# Nanobody changes against a Bacillaceae sporulation protein

The target is a sporulation protein from Bacillaceae, possibly a single domain of it.

Target sequence: MFKKCLHLLKIGSTNVDLVLDAYEYKSGELVTGYFEIKGGKLNQKIKRLECDLILKDTNTKKKQGIESATTILMTKTINSSEVTKIPFKYIIPTELQSTSKDFIYLFQTKIIFHDNLRDMDYDEIKICS

Starting nanobody, numbered sequentially along the chain: QVKLEESGGGLVQAGGSLRLSCAASERPIGILRMAWFRQAPGAEREFVAVIRTIRGRTYYADSVKGRFTISRDNAKVTVYLQMNNLKREDTAVYFCAVSTDFNDDVGPSDFDYWGQGTQVTVSS

This is the structural model for those sequences.
Amino acid sequence: MFKKCLHLLKIGSTNVDLVLDAYEYKSGELVTGYFEIKGGKLNQKIKRLECDLILKDTNTKKKQGIESATTILMTKTINSSEVTKIPFKYIIPTELQSTSKDFIYLFQTKIIFHDNLRDMDYDEIKICS
Amino acid sequence: QVKLEESGGGLVQAGGSLRLSCAASERPIGILRMAWFRQAPGAEREFVAVIRTIRGRTYYADSVKGRFTISRDNAKVTVYLQMNNLKREDTAVYFCAVSTDFNDDVGPSDFDYWGQGTQVTVSS
Repeated sequence: MFKKCLHLLKIGSTNVDLVLDAYEYKSGELVTGYFEIKGGKLNQKIKRLECDLILKDTNTKKKQGIESATTILMTKTINSSEVTKIPFKYIIPTELQSTSKDFIYLFQTKIIFHDNLRDMDYDEIKICS
Repeated sequence: QVKLEESGGGLVQAGGSLRLSCAASERPIGILRMAWFRQAPGAEREFVAVIRTIRGRTYYADSVKGRFTISRDNAKVTVYLQMNNLKREDTAVYFCAVSTDFNDDVGPSDFDYWGQGTQVTVSS
């Protein structure tokens, strides 16, 4: 729900989405997928793409970075209405606890442009025992 | 809020060994770094060693590298410091500290919760 509202608020700007091959994993498992970057009305020069694994406390709603999953430095300009896909691979740490009612895991994806504008996306995953 | 309890301090002869332990009062899901600091009389608190709870990477102050080993128990929120070949300059109060950040900074201000400290005294 919240994710869809953010997309509507960014009409006309470049956006990023992480597309995963699965959304349930065991610790130690390889996550695969890709980042999908869709150009807006204007060309924008990408500075970098960051993806962090985030822990979110479901009671307090506080988010805490656990680990940087990837950082990609770029000098690519994404043209209006262009779609670009960048592969994503990440091995889930073996030390993570299984998802519970008290917390959830998210990938936080940020795309940072040279004009200091940003776009951000969250993708929930479940870590099973 | 996390409460930390250190143990294992004491008096030891130079060249000897001690093992410090630090247990957290609860299993805080968000603890990402566990560390030891020390403070000698009249000195500032200085970094000794840190271990990450994810991937298990460790980092040591140059003064203790090769002599001290930090480790943790995966089943418990407990961190250990094995101190070998102790020297008189290792005499200090040793503090356990934990952090909810995954960054690499190891200043005292980069750690969120602290124990009360345990005295280590290295004699002749």

All structures and outcomes here come from computed predictions of the interface, not from measurements.

## F102Y

Changing Phe102 in the binder's CDR3 to tyrosine leaves the ranking about the same, so the starting design remains the running best. Phe102 lies against target strand residues Gly65, Ile66 and Glu67. Tyrosine, which adds a hydroxyl to the ring, only grazes Ile66 and Glu67, while binder Ile54 gains a contact with Ile66 that may compensate.

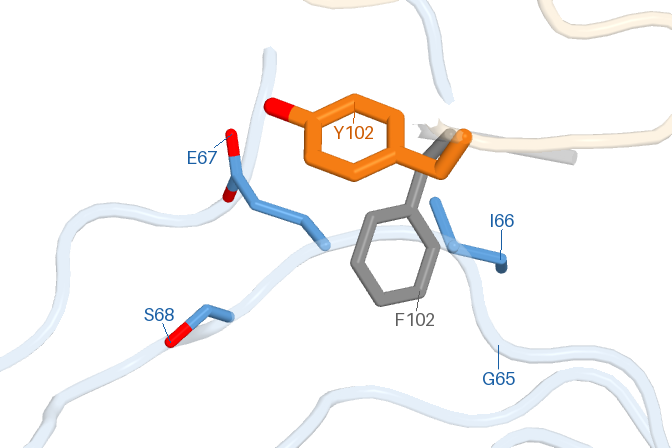
F102Y beside target Gly65, Ile66, Glu67 and Ser68, with the old side chain in gray, the new one in orange and target residues in blue. Here and below, any dashes link polar atoms that lie close in one sampled model; the text counts only contacts that most of the models share.

## P28I and I29F

This mutant combines P28I and I29F in CDR1, ranks worse and is dropped. Position 28 has no lasting contact with the target as either proline or isoleucine, and Phe29 meets target Leu55 and Phe103 just as Ile29 does. The contacts do not explain the decline or show which change causes it.

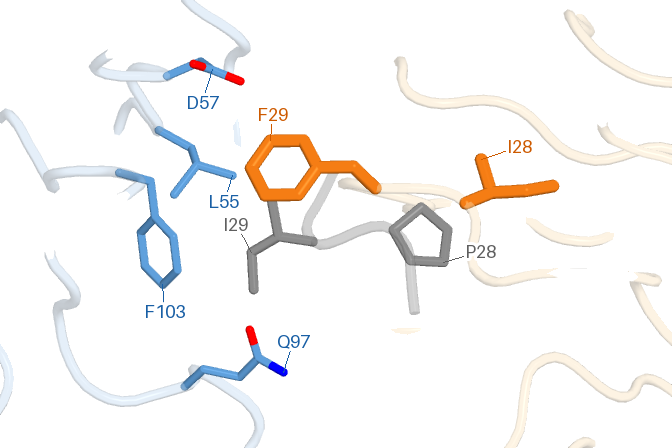
P28I and I29F with target Leu55, Asp57, Gln97 and Phe103.

## F102E

With F102E in CDR3, the binder is far less likely to bind, by the model, and the change is discarded. Phe102 covers target Gly65 to Glu67, whereas the glutamate mutant cannot be placed reliably. It probably suffers from losing the ring and from bringing a negative charge near target Glu67.

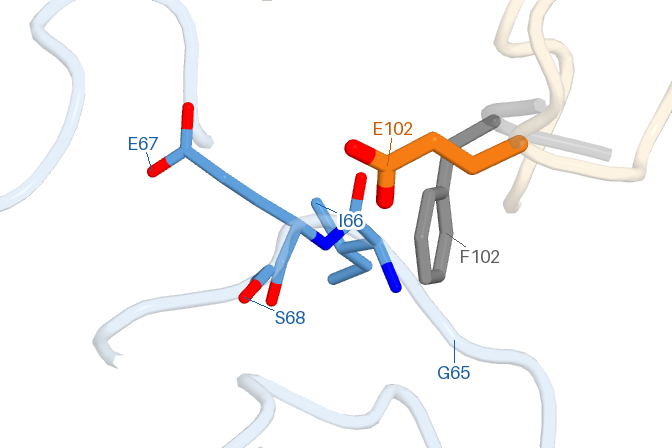
F102E laid onto the earlier design's pose, beside target Gly65, Ile66, Glu67 and Ser68.

## T53K

T53K in CDR2 ranks about level with the running best and is not kept. Threonine and lysine both only brush target Glu95, so the added positive charge yields no salt bridge with this loop residue. Binder Ile54 picks up target Ile66, with no evident benefit.

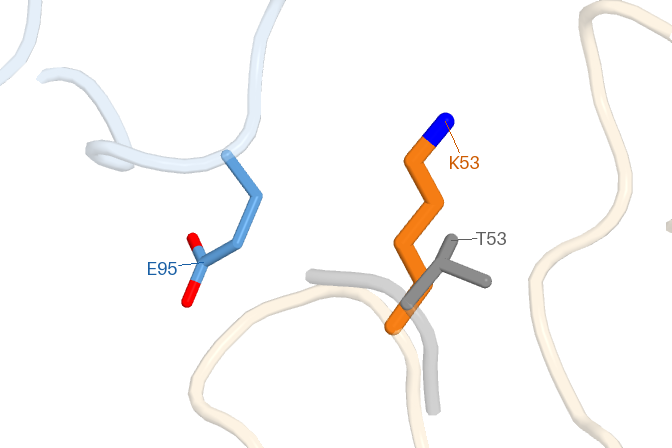
T53K beside target Glu95.

## I29F

The CDR1 change I29F, made alone, ranks better and becomes the running best. Ile29 contacts target Leu55 and Phe103; the new ring keeps Leu55 and trades Phe103 for Gln64. A broad, flat side chain may cover these strand residues more effectively. The comparison with the earlier double mutant suggests that P28I is a liability in that setting.

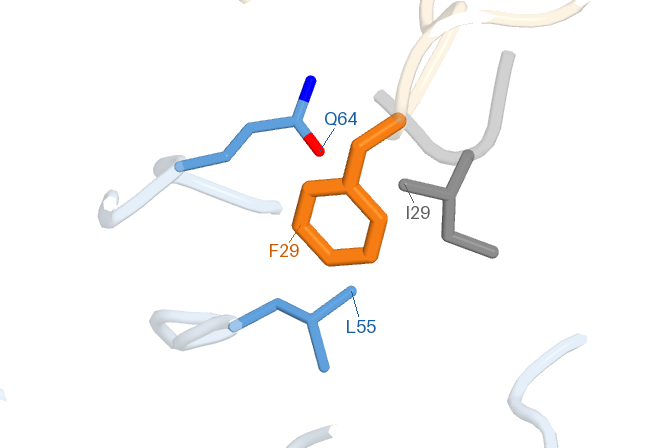
I29F with target Leu55 and Gln64, with the old binder laid onto the new pose.

## R55F

The CDR2 mutant R55F ranks far worse, so Arg55 stays. The arginine forms a salt bridge with target Glu67, hydrogen-bonds to the backbone of Ile91 and rests against Pro93, while its own backbone hydrogen-bonds to Glu95. With phenylalanine, the model finds no dependable arrangement of the complex. The likely reason is that the ring supplies neither arginine's charge nor its side-chain hydrogen bonds.

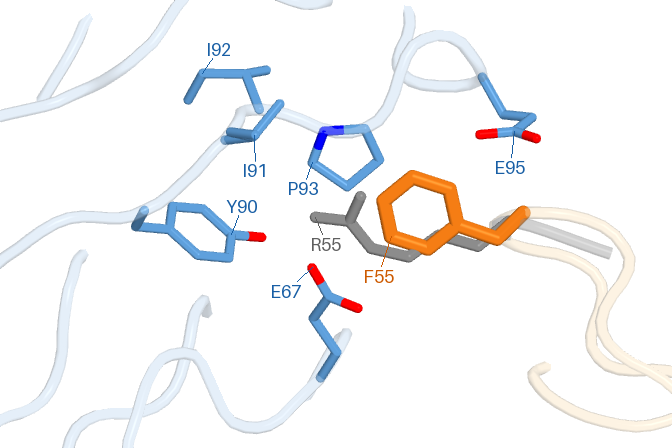
R55F laid onto the earlier design's pose, with target Glu67, Tyr90 to Pro93, and Glu95.

## G30L

G30L in CDR1 makes binding more likely, by the model, and joins I29F in the running best. Gly30 offers only a backbone hydrogen bond to target Gln64. Leucine preserves that bond and adds a side chain that reaches target Leu55 and Ile66. The gain plausibly comes from covering these two hydrophobic strand residues.

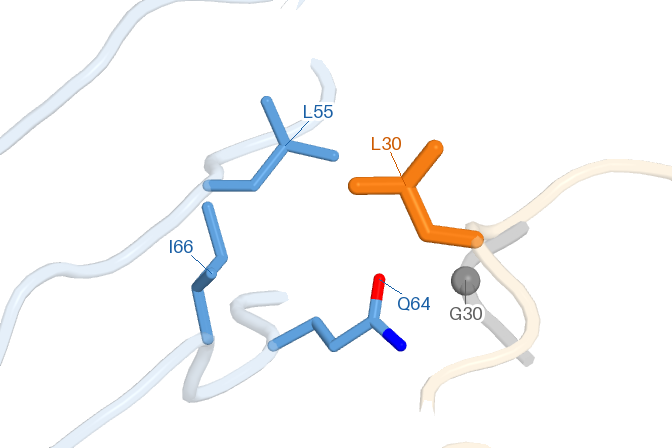
G30L with target Leu55, Gln64 and Ile66.

## T53K on the Phe29, Leu30 design

Added to the design carrying I29F and G30L, T53K ranks far worse and is left out. Thr53 skims target Glu95, and lysine makes only glancing contact with Glu95 and Gln97.

The larger shifts lie elsewhere. Binder Phe29 loses target Gln64, binder Leu30 loses target Leu55, and binder Arg72 loses a salt bridge to target Glu95. In exchange, binder Arg27 forms a salt bridge with target Asp57, and binder Phe29 and Ile54 reach target Asp102 and Ile66, respectively. This rearrangement may be why a change that is neutral in the starting design is costly here.

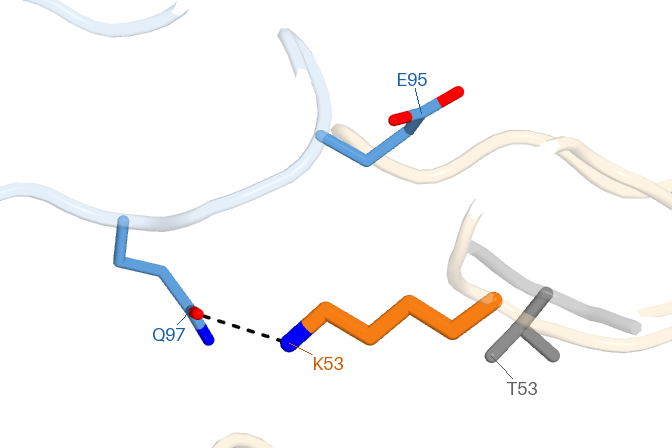
T53K beside target Glu95 and Gln97.

## T100E

With T100E in CDR3, the model finds binding about as likely as before, and the running best is unchanged. Both residues hydrogen-bond to target Gln64 through their backbone, which may explain why the side chain matters little. Binder Phe29 loses target Asp57 and Gln64, and binder Leu30 loses target Leu55. The Gln64 and Leu55 losses also occur in the previous mutant, so they alone are unlikely to explain its fall.

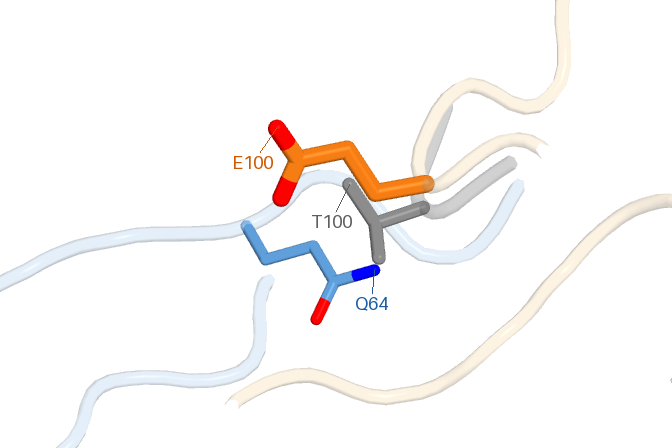
T100E beside target Gln64.

## T100E and F102E

Pairing T100E with F102E in CDR3 ranks far worse, and neither is kept. In the running best, Thr100 hydrogen-bonds to target Gln64 and Phe102 lies along target Gly65 to Ser68. The mutant has no trustworthy placement. Since T100E alone is neutral on this design, the result points to F102E, in line with its effect on the starting design.

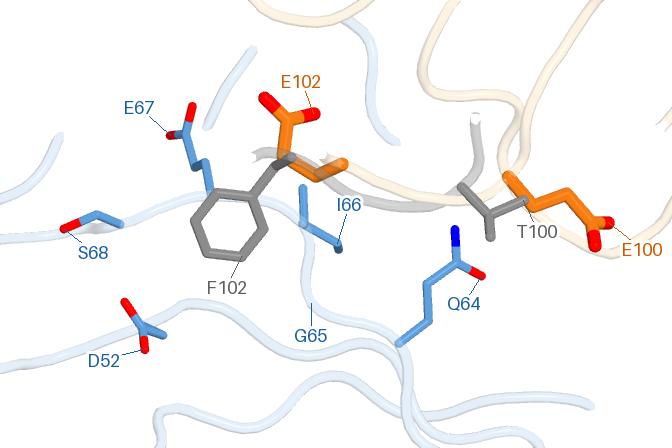
T100E and F102E with target Asp52 and Gln64 to Ser68.

## P28I and T53K

Pairing P28I in CDR1 with T53K in CDR2 ranks better, and both enter the running best. Pro28 has no consistent partner, but Ile28 settles against target Asp57 and Phe103. Lys53 makes fuller contact with target Glu95 than threonine does, and binder Ile54 gains target Ile66 and Leu96. Binder Phe29 loses target Asp57, and the salt bridge from binder Arg72 to target Glu95 disappears, so that bridge seems dispensable.

T53K alone ranks far worse on the same design, so P28I makes the difference when Lys53 is present, perhaps by anchoring CDR1. Whether lysine helps is unknown, because P28I is not tried alone here. The earlier P28I mutant, which has Gly30 and Thr53, lacks these Ile28 contacts.

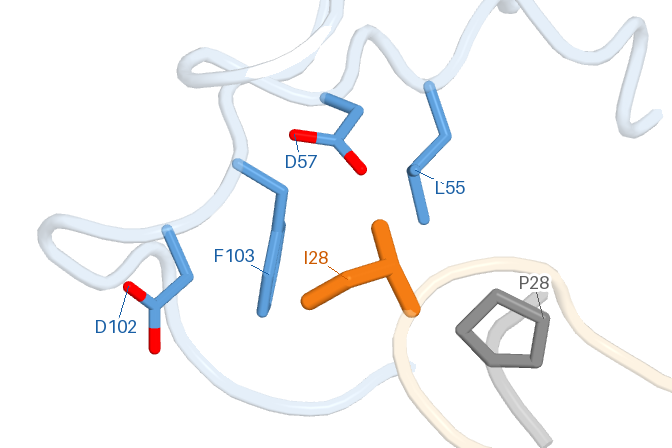
P28I with target Leu55, Asp57, Asp102 and Phe103.

## L30R and F102S

The mutant with L30R in CDR1 and F102S in CDR3 is far less likely to bind, by the model, and is set aside. Arg30 keeps the backbone hydrogen bond to target Gln64 and also bonds to it through the side chain, but gives up leucine's contacts with Leu55 and Ile66. Ser102 only grazes target Gly65 and Ile66, where the ring covers Gly65 to Ser68.

Nearby, binder Ile28 loses target Asp57 and Phe103, and binder Phe29 moves from target Lys62 to Asp102 and Phe103. Lost hydrophobic contact is a plausible cause, though the two changes cannot be separated.

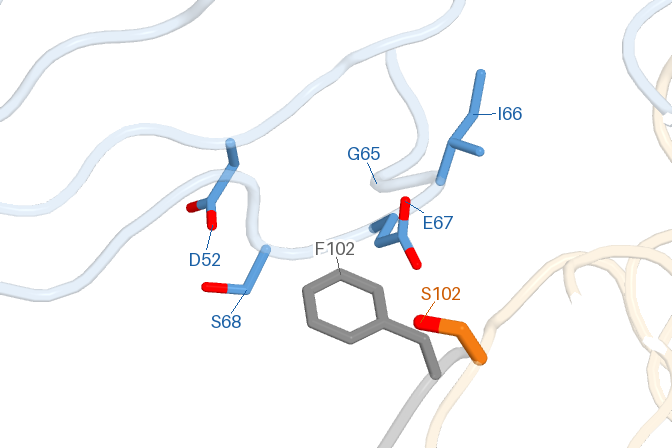
F102S with target Asp52 and Gly65 to Ser68.

## I54Y

I54Y in CDR2 ranks worse, and isoleucine is retained. Ile54 sits among target Ile66, Pro93 and Leu96, spanning a strand and a loop. Tyrosine keeps Pro93 and Leu96 but exchanges Ile66 for Glu95, and binder Ile28 loses target Phe103. The larger, more polar side chain probably fits this hydrophobic spot less well.

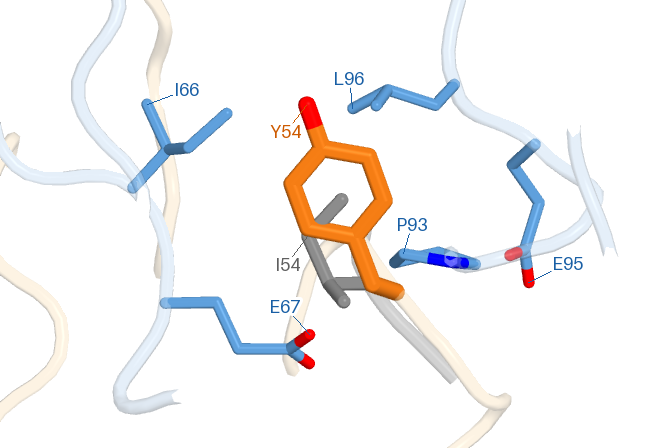
I54Y with target Ile66, Glu67, Pro93, Glu95 and Leu96.

## I28V

The CDR1 change I28V ranks about the same, and the running best keeps Ile28. Valine is one carbon smaller but still reaches target Asp57 and Phe103, suggesting that either branched side chain is enough.

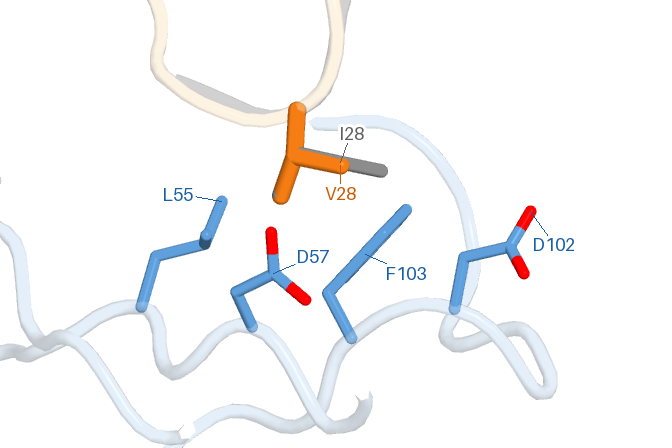
I28V with target Leu55, Asp57, Asp102 and Phe103.

## L30T

L30T in CDR1 makes binding less likely, by the model, and is not adopted. The backbone hydrogen bond to target Gln64 survives, but the shorter, polar threonine loses leucine's contacts with target Leu55 and Ile66. This supports the inference that Leu30 helps by covering hydrophobic surface.

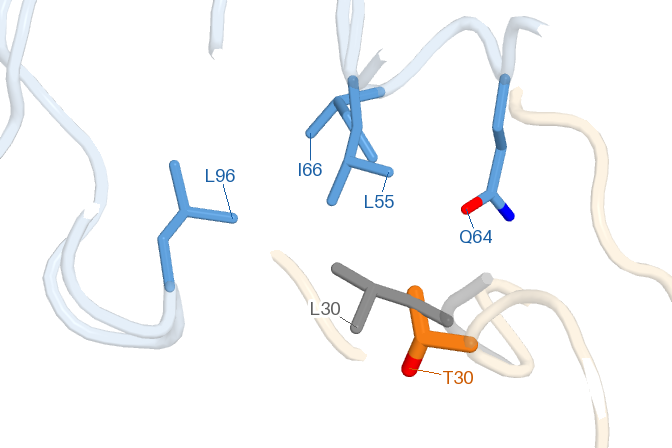
L30T with target Leu55, Gln64, Ile66 and Leu96.

## R55V

With R55V in CDR2, the mutant ranks far worse and the running best stands. Arg55 links target Glu67 with Ile91, Pro93 and Glu95, whereas the valine mutant cannot be positioned with any certainty. An aromatic and a small aliphatic replacement fare alike, which suggests that the site depends on arginine's reach, charge and hydrogen bonding.

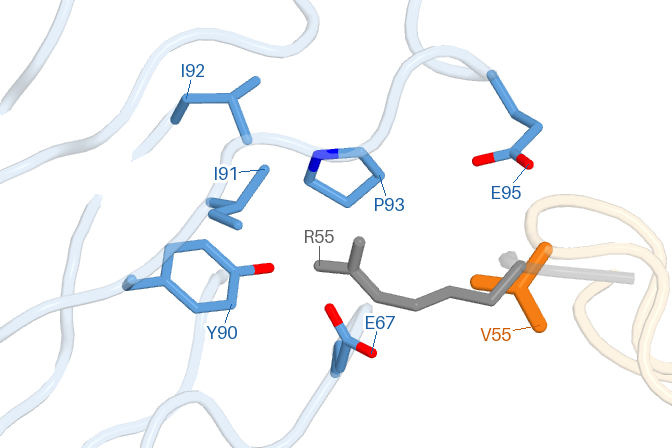
R55V laid onto the earlier design's pose, with target Glu67, Tyr90 to Pro93, and Glu95.

## The design with P28I, I29F, G30L and T53K

The overall best carries P28I, I29F, G30L and T53K. It ranks far better than the start, and its interface is predicted with confidence.

Final sequence: QVKLEESGGGLVQAGGSLRLSCAASERIFLILRMAWFRQAPGAEREFVAVIRKIRGRTYYADSVKGRFTISRDNAKVTVYLQMNNLKREDTAVYFCAVSTDFNDDVGPSDFDYWGQGTQVTVSS

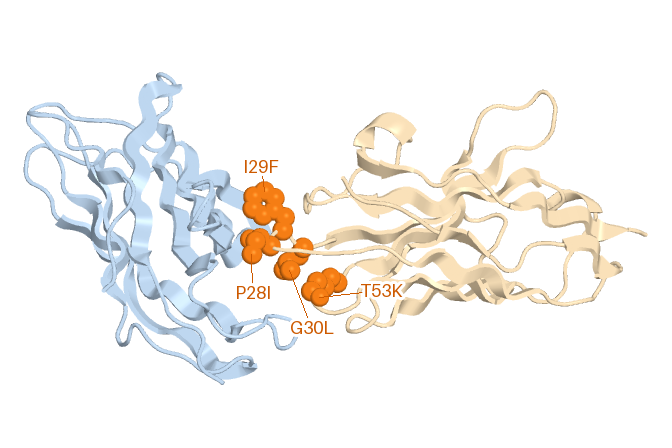
The whole final complex, with the target in pale blue, the binder in pale orange and the side chains that differ from the start as orange spheres.

The predictions favor a binder that covers target Leu55 and Ile66 with hydrophobic side chains. In CDR1, that means phenylalanine at 29, against target Leu55 and Lys62 to Gln64, and leucine at 30, across Leu55 and Ile66. Binder Leu32, which is never varied, also meets Ile66. Isoleucine or valine at 28 suits target Asp57 and Phe103, although that benefit is seen only alongside binder Phe29, Leu30 and Lys53.

In CDR2, the predictions favor isoleucine at 54, between target Ile66, Pro93 and Leu96, and arginine at 55, bonded to target Glu67 and the Ile91 backbone. In CDR3, they favor an aromatic ring at 102 along target Gly65 to Ser68, with tyrosine ranking level where it is tried. Binder positions 30 and 100 hold target Gln64 through their backbones, and 100 accepts threonine or glutamate.

By the model, the changes to avoid are hydrophobic replacements for Arg55, glutamate at 102, tyrosine at 54, threonine at 30, and L30R combined with F102S. Changes at 28 and 53 are best judged in combination, since their predicted effects depend on the rest of the binder.